Q: A loop cysteine sits in the site where this nanobody is modelled against flagellar associated protein from Streblomastix strix.

The target sequence: MPLKLKSINYIFEKAVFRVSNKYINSENSRRFGFIADGDEILNNIPVAGKNFRAITYDEKEGIIRLGWKEVFRWIPTKEGRKIMFEVDLREDIACNTIRIFCEFEESPIIFINVPKRLKLYFAFDSQPDTKFNHQIFKLPKPTNPKDGEYEKTVEYNMDLVQY

The starting binder: EVQLVESGGGLVQPGRSLTLSCAASGFTIEDSFVGWYRQAPGKQRELVAAIFERRRHKADSVKGRFTISRDNAKNSIYLQMNSLRPEDTALYYCAIKPKRRRVSSSLAGIFYWGQGTQVTVSS

Folding the sequences together gives this model.
């Protein structure tokens, strides 16, 4: 079944952002996350397995991916739950990060050394009444993490360093 | 000139410990991303442990066994490696990425790498 893919023409850079999304009527596929500004969704079709390095949460399966690679299995959710990403893209910090939340619970995984310029990425069922609602907030600083260390740290692959 | 010098590697038996050190010169490591990476023969370089700001990060394979630390006064970072296993055998590199300036290039920040120190775990 074909997925509907969408990226929003908004470049996330130079600040901390909290971005949330909620799907309606997209029961079979609900993926939300970020791609690098230099990555493209060619004609609304992802290029399988090659340069696709989106950082995404698959709500139905509870799978967090870097590109097509499963890097962590977390909480599967029904549609209607709010997924939130917190991206720290400040220029005056040595390491940009992405943290993922489902409602008020933070995932025990963190992405580090992420690209400094990001775009939103959505992949969902191609049904006529599918809806998604996203909100973007700019924060003065990142949310304090929970106590302790993350269960998993994923480094964004350096192979895609731009020239 | 920026220089990173690793030391503390060697040949050790499984189950033993080593401490790696990395002395940085040419800039201060405070507020930098600092980390240890390793590369085993025939494999890609991988993150072992890192610090940025006040948080430590570790690869799954070394969780509970390795600890990264930083001494800003000595401008040095350390990797305490306990319960060493043969699969920890690798060339270990110190890596540091300073903050980027607001008007600097759009390329990813520049990592400075040491020459590496060999750790061999064998009975």
């Amino acid at each position: 079944m074909p997925l509907k893919l969408k990226s929003i023409n908004y470049i996330f850079e130079k600040a901390v952002f909290r971005v949330s999304n909620k799907y309606i009527n997209s029961e079979n596929s609900r993926r939300f996350g970020f791609i690098a500004d230099g990555d493209e969704i060619l004609n609304n079709i992802p290029v399988a397995g090659k340069n696709f390095r989106a950082i995404t949460y698959d709500e139905k399966e509870g799978i967090i991916r870097l590109g097509w690679k499963e890097v962590f299995r977390w909480i599967p959710t029904k549609e209607g739950r709010k997924i939130m990403f917190e991206v720290d893209l400040r220029e005056d910090i040595a390491c940009n990060t992405i943290r993922i939340f489902c409602e008020f619970e933070e995932s025990p995984i963190i992405f580090i050394n992420v690209p400094k310029r990001l775009k939103l990425y959505f992949a969902f069922d191609s049904q006529p009444d599918t809806k998604f609602n996203h909100q973007i907030f700019k924060l003065p600083k990142p949310t304090n993490p929970k106590d302790g260390e993350y269960e998993k740290t994923v480094e964004y692959n350096m192979d895609l360093v731009q020239y | 000139e920026v220089q990173l010098v690793e030391s503390g590697g060697g040949l050790v038996q499984p189950g033993r410990s080593l401490t790696l050190s990395c002395a940085a010169s040419g800039f201060t490591i405070e507020d930098s991303f600092v980390g240890w990476y390793r590369q085993a023969p025939g494999k890609q370089r991988e993150l072992v442990a890192a610090i940025f700001e006040r948080r430590r990060h570790k690869a799954d394979s070394v969780k509970g066994r390795f600890t990264i630390s930083r001494d800003n006064a000595k401008n040095s970072i350390y990797l305490q490696m306990n319960s060493l296993r043969p699969e920890d055998t690798a060339l270990y590199y110190c890596a540091i990425k300073p903050k980027r300036r607001r008007v600097s290039s759009s390329l990813a920040g520049i990592f400075y790498w040491g020459q590496g120190t060999q750790v061999t775990v064998s009975s």

How do they meet?

A: Binder Phe33 and Phe52 rest against that cysteine, Cys95, and target Ile112. Other contacts come from CDR2, CDR3 and the framework. All structures and effects on binding here come from computation, not measurement. Numbering is sequential along each chain, without an antibody scheme.

Q: Binder Leu107, in CDR3, has no steady target contact. What does p.Leu107Ser do?

A: Predicted binding stays about the same, and the starting design is kept. Serine finds no lasting partner either, so the leucine probably contributes little.

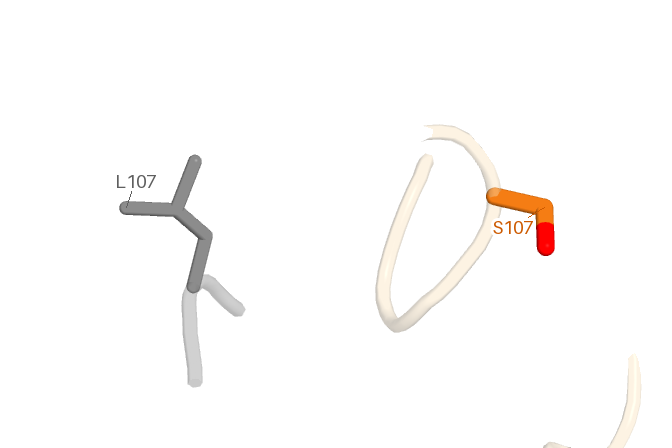
The p.Leu107Ser edit, old side chain gray and new orange, with no target residue (otherwise blue) near enough to draw. In every panel, a dashed line is a polar contact in that particular model; only those that persist from model to model count as bonds in the text.

Q: And p.Lys58Ala, where the CDR2 lysine forms a salt bridge with target Glu149?

A: Computed binding holds level, so lysine stays. The bridge goes, as does one between binder Glu53 and target Arg90, but binder Lys63 and Arg100 gain hydrogen bonds to the target backbone, which may compensate.

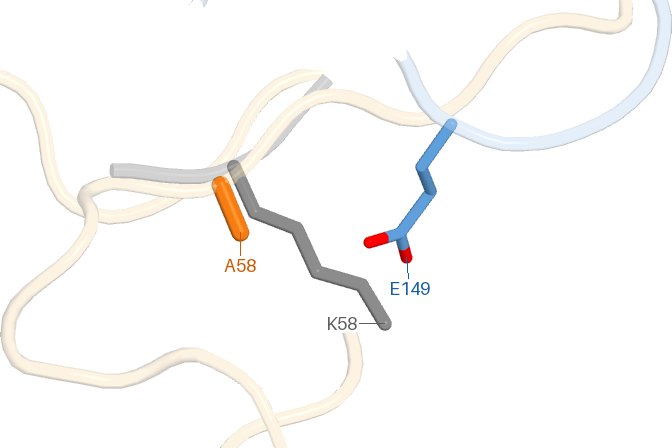
The p.Lys58Ala edit beside target Glu149.

Q: Back at the unengaged Leu107, what about p.Leu107Ile?

A: This candidate roughly ties in the prediction and is set aside. Isoleucine only grazes target Lys116, apparently too lightly to matter.

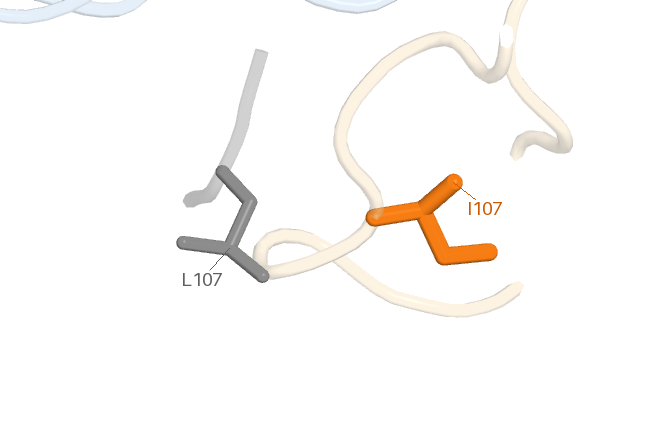
The p.Leu107Ile edit, with no target residue in drawing range.

Q: Binder Ala108 also lacks a steady partner. How does p.Ala108Phe fare?

A: Predicted affinity hardly moves, and alanine remains. Even the large ring makes no lasting contact.

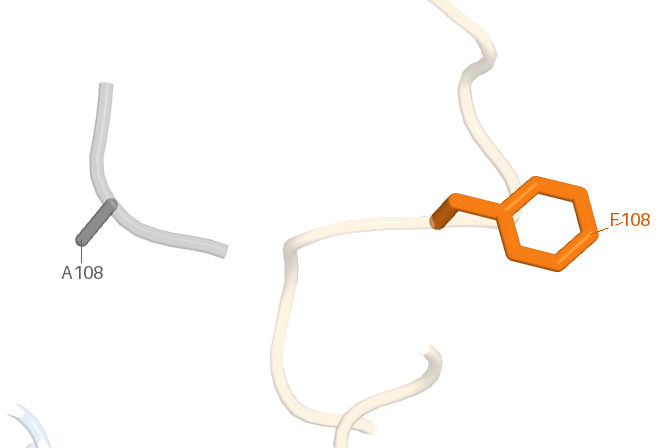
The p.Ala108Phe edit, with no target residue close enough to show.

Q: In CDR1, Phe33 lies against target Cys95, Ile112 and Asn113. What follows from p.Phe33Val?

A: Predicted affinity falls sharply, so the edit is dropped. The binder cannot be placed reliably, leaving no new contacts to read. Valine is hydrophobic but probably too short to cover that patch.

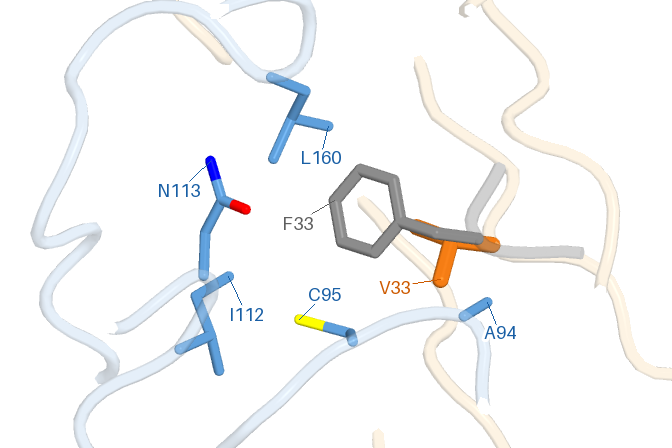
The p.Phe33Val edit among target Cys95, Ile112 and Asn113.

Q: What if Leu107, still without a partner, shrinks through p.Leu107Val?

A: Computed binding is essentially unchanged, and leucine is retained. Valine also stays clear of the target. With serine, isoleucine and valine all neutral, the position looks tolerant.

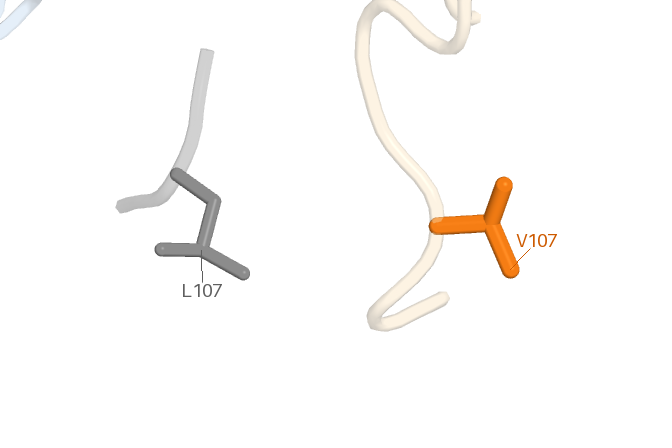
The p.Leu107Val edit, with no target residue near enough to appear.

Q: Phe111 in CDR3 leans on target Asn113. What happens with p.Phe111Val?

A: Predicted binding is stronger, making this the best design so far. Valine settles against target Met158, which binder Phe33 now reaches too, and binder Arg100 gains a hydrogen bond to the backbone of target Glu91. The smaller side chain may let the binder fit better around the methionine.

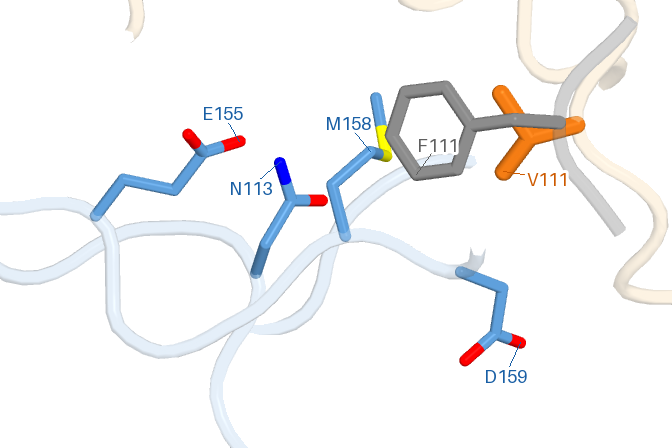
The p.Phe111Val edit with target Asn113, Glu155, Met158 and Asp159.

Q: In that design, Lys97 of CDR3 hydrogen-bonds to target Asn113 and the backbone of target Ala94. What about p.Lys97Leu?

A: It comes out far behind in the prediction, with no trustworthy arrangement of the complex, so lysine stays. Leucine's side chain cannot donate either hydrogen bond, which likely explains the loss.

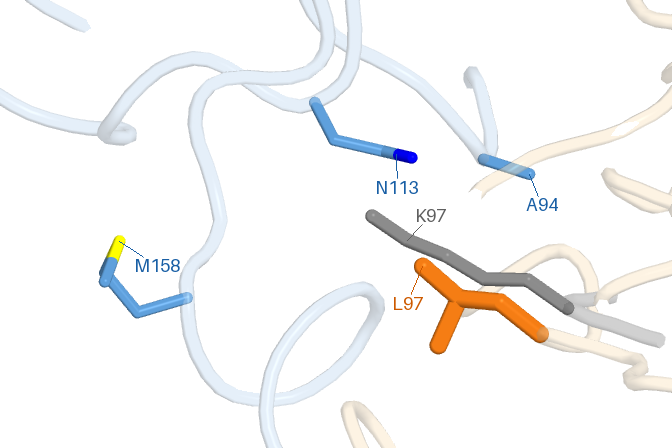
The p.Lys97Leu edit near target Ala94, Asn113 and Met158.

Q: Arg56 in CDR2 just brushes target Glu149. How does p.Arg56Ile do?

A: Predicted affinity rises, and the edit joins Val111 in the best design so far. Binder Ile56 and Arg54 both form backbone-to-backbone hydrogen bonds with target Gly148. Beta-branched isoleucine favors an extended backbone, which may align this stretch with the target loop.

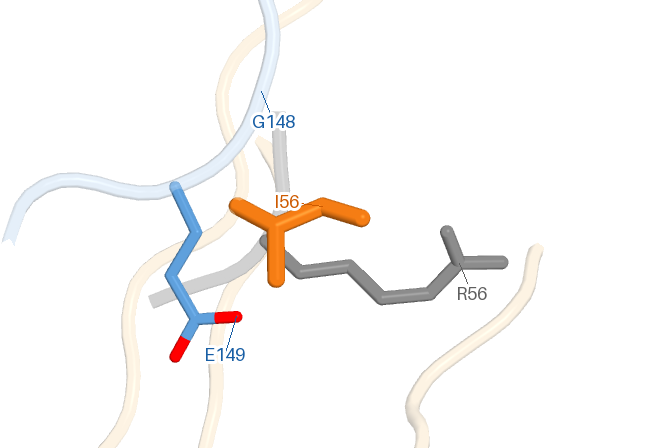
The p.Arg56Ile edit alongside target Gly148 and Glu149.

Q: Phe52, also in CDR2, now touches target Ala94 and Cys95. What does p.Phe52Val change?

A: Computed binding goes down, and phenylalanine is kept. Valine reaches only Cys95, binder Phe33 loses target Ile112, and both backbone-to-backbone bonds to target Gly148 disappear. Some contacts form elsewhere, but the ring seems to help seat its neighbors.

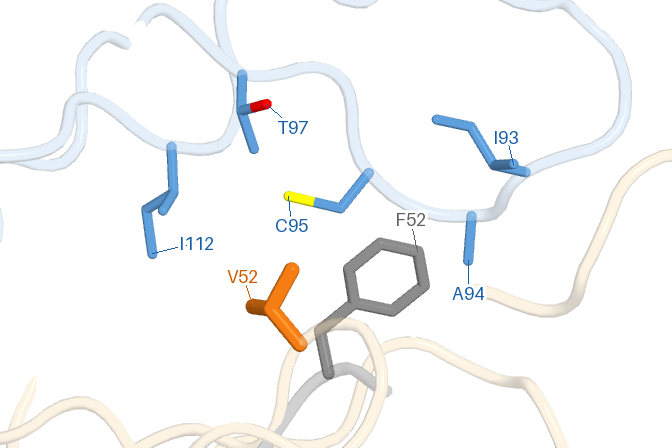
The p.Phe52Val edit facing target Ala94, Cys95 and Ile112.

Q: Binder Tyr112, in CDR3, has no stable contact with the target. And p.Tyr112Ser?

A: Predicted binding is weaker, so tyrosine remains. Serine has no steady partner either, while binder Arg100 loses hydrogen bonds to the backbone of target Arg90 and Glu91. The tyrosine may support the shape of CDR3.

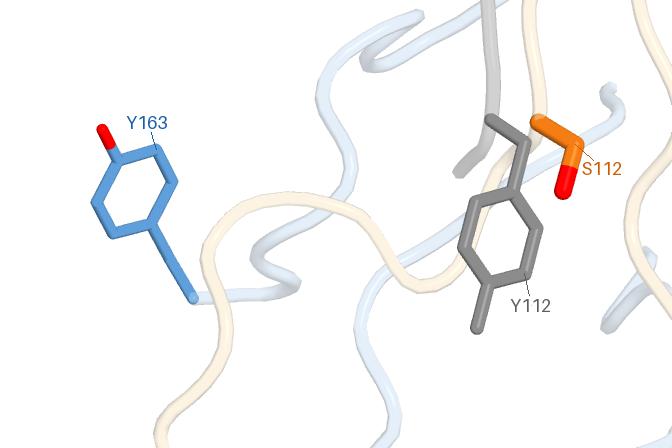
The p.Tyr112Ser edit near target Tyr163.

Q: What about p.Phe33His, changing the ring that meets target Cys95, Ile112 and Asn113?

A: This candidate falls far behind in the prediction and is discarded. No dependable pose emerges. Histidine is aromatic but smaller and more polar, so a ring alone appears insufficient.

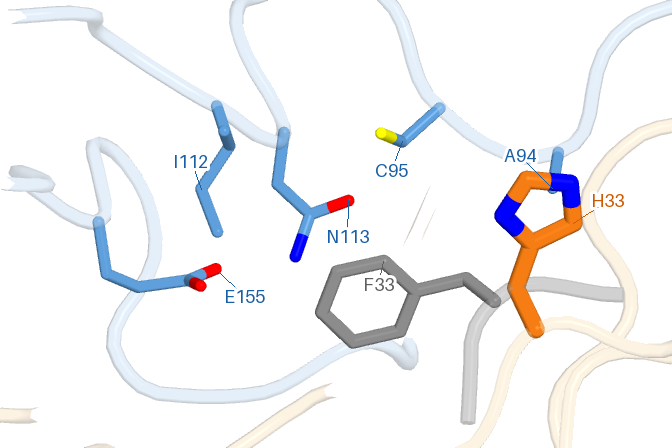
The p.Phe33His edit beside target Cys95, Ile112 and Asn113.

Q: And p.Phe33Gly, at that same patch?

A: Computed binding goes down steeply, again without a reliable placement, and Phe33 stays. Glycine has no side chain to pack. All three replacements suggest a need for a large nonpolar surface here.

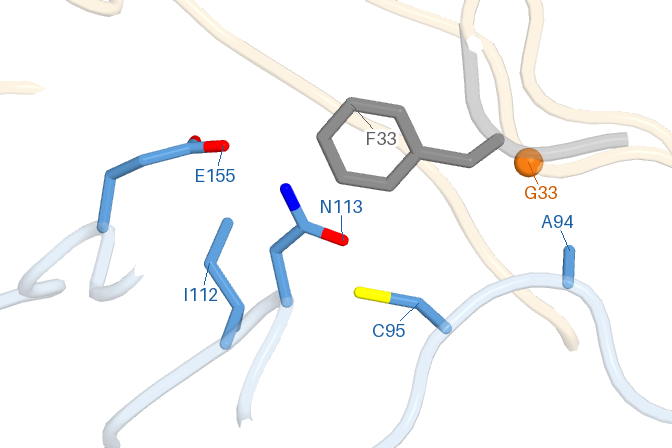
The p.Phe33Gly edit with target Cys95, Ile112 and Asn113.

Q: Arg102 in CDR3 holds no steady target contact. What comes of p.Arg102Ser?

A: Predicted affinity falls, so arginine is retained. Serine is likewise unengaged, and binder Ile110 picks up target Val161. These contacts do not explain the decline.

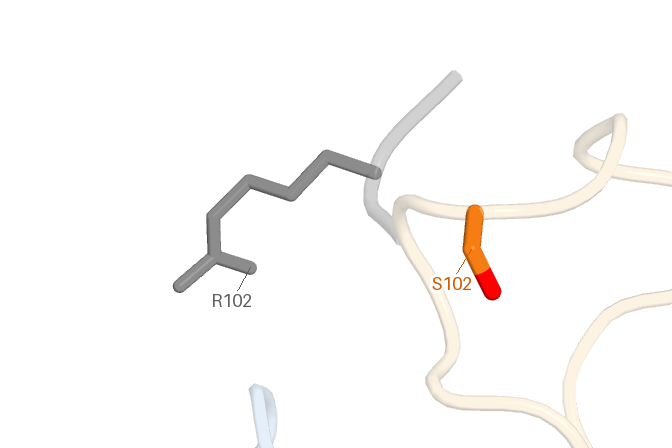
The p.Arg102Ser edit, with no target residue close enough to draw.

Q: Asp31 in CDR1 only skims target Ala94. How does p.Asp31Pro compare?

A: It comes out behind in the prediction and is left out. Proline makes no lasting contact, binder Phe52 loses target Ala94, and binder Arg54 loses its backbone bond to target Gly148, though other polar contacts appear. Proline's constrained backbone may shift the neighboring loops.

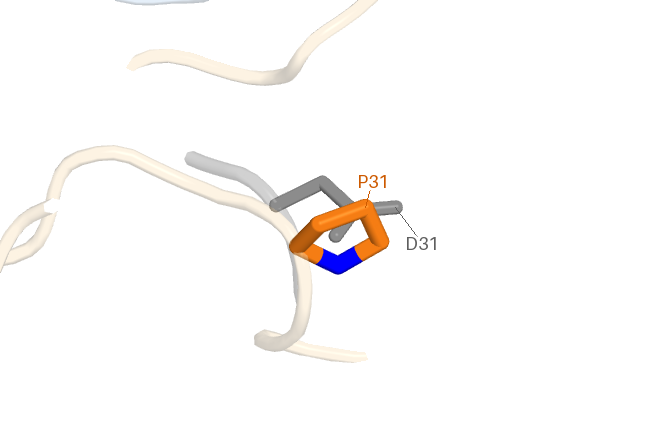
The p.Asp31Pro edit, with no target residue within drawing distance.

Q: His57 in CDR2 touches target Ile110, Ile112 and Thr153, and hydrogen-bonds to that threonine. What does p.His57Phe do?

A: Computed binding goes up, and the edit is carried forward. Phenylalanine gives up the hydrogen bond but keeps the packing and adds target Tyr150, whose backbone now pairs with that of binder Ile56. This largely hydrophobic surface probably suits a nonpolar ring better.

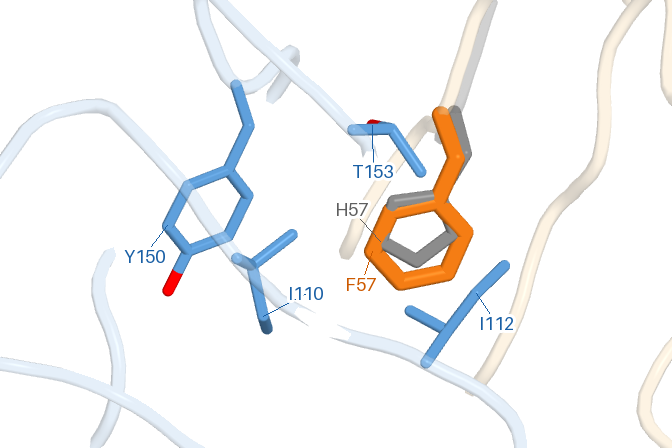
The p.His57Phe edit against target Ile110, Ile112, Tyr150 and Thr153.

Q: Which design is best overall?

A: The one combining p.Phe111Val, p.Arg56Ile and p.His57Phe, whose predicted binding is far stronger than the starting design's.

Its sequence: EVQLVESGGGLVQPGRSLTLSCAASGFTIEDSFVGWYRQAPGKQRELVAAIFERRIFKADSVKGRFTISRDNAKNSIYLQMNSLRPEDTALYYCAIKPKRRRVSSSLAGIVYWGQGTQVTVSS

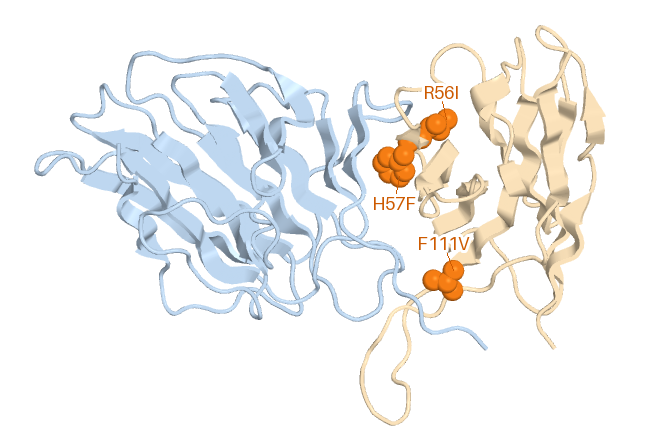
The final complex, target pale blue and binder pale orange, with side chains that differ from the start as orange spheres.

Q: What does this target want from a binder?

A: The predictions favor large nonpolar rings at binder positions 33, 52 and 57, together covering target Cys95, Ile110, Ile112 and Tyr150. They also favor binder Lys97 donating hydrogen bonds to target Ala94 and Asn113, a compact valine at binder position 111 against target Met158, and isoleucine at binder position 56, where the backbone pairs with target Gly148 and Tyr150.

They argue most strongly against shrinking binder Phe33 or swapping Lys97 for leucine, and also against valine at binder position 52, proline at 31, and serine at 102 or 112. Those last two show that a residue can matter without a steady target contact. The edits at binder positions 58, 107 and 108 make little predicted difference, at least in the starting design.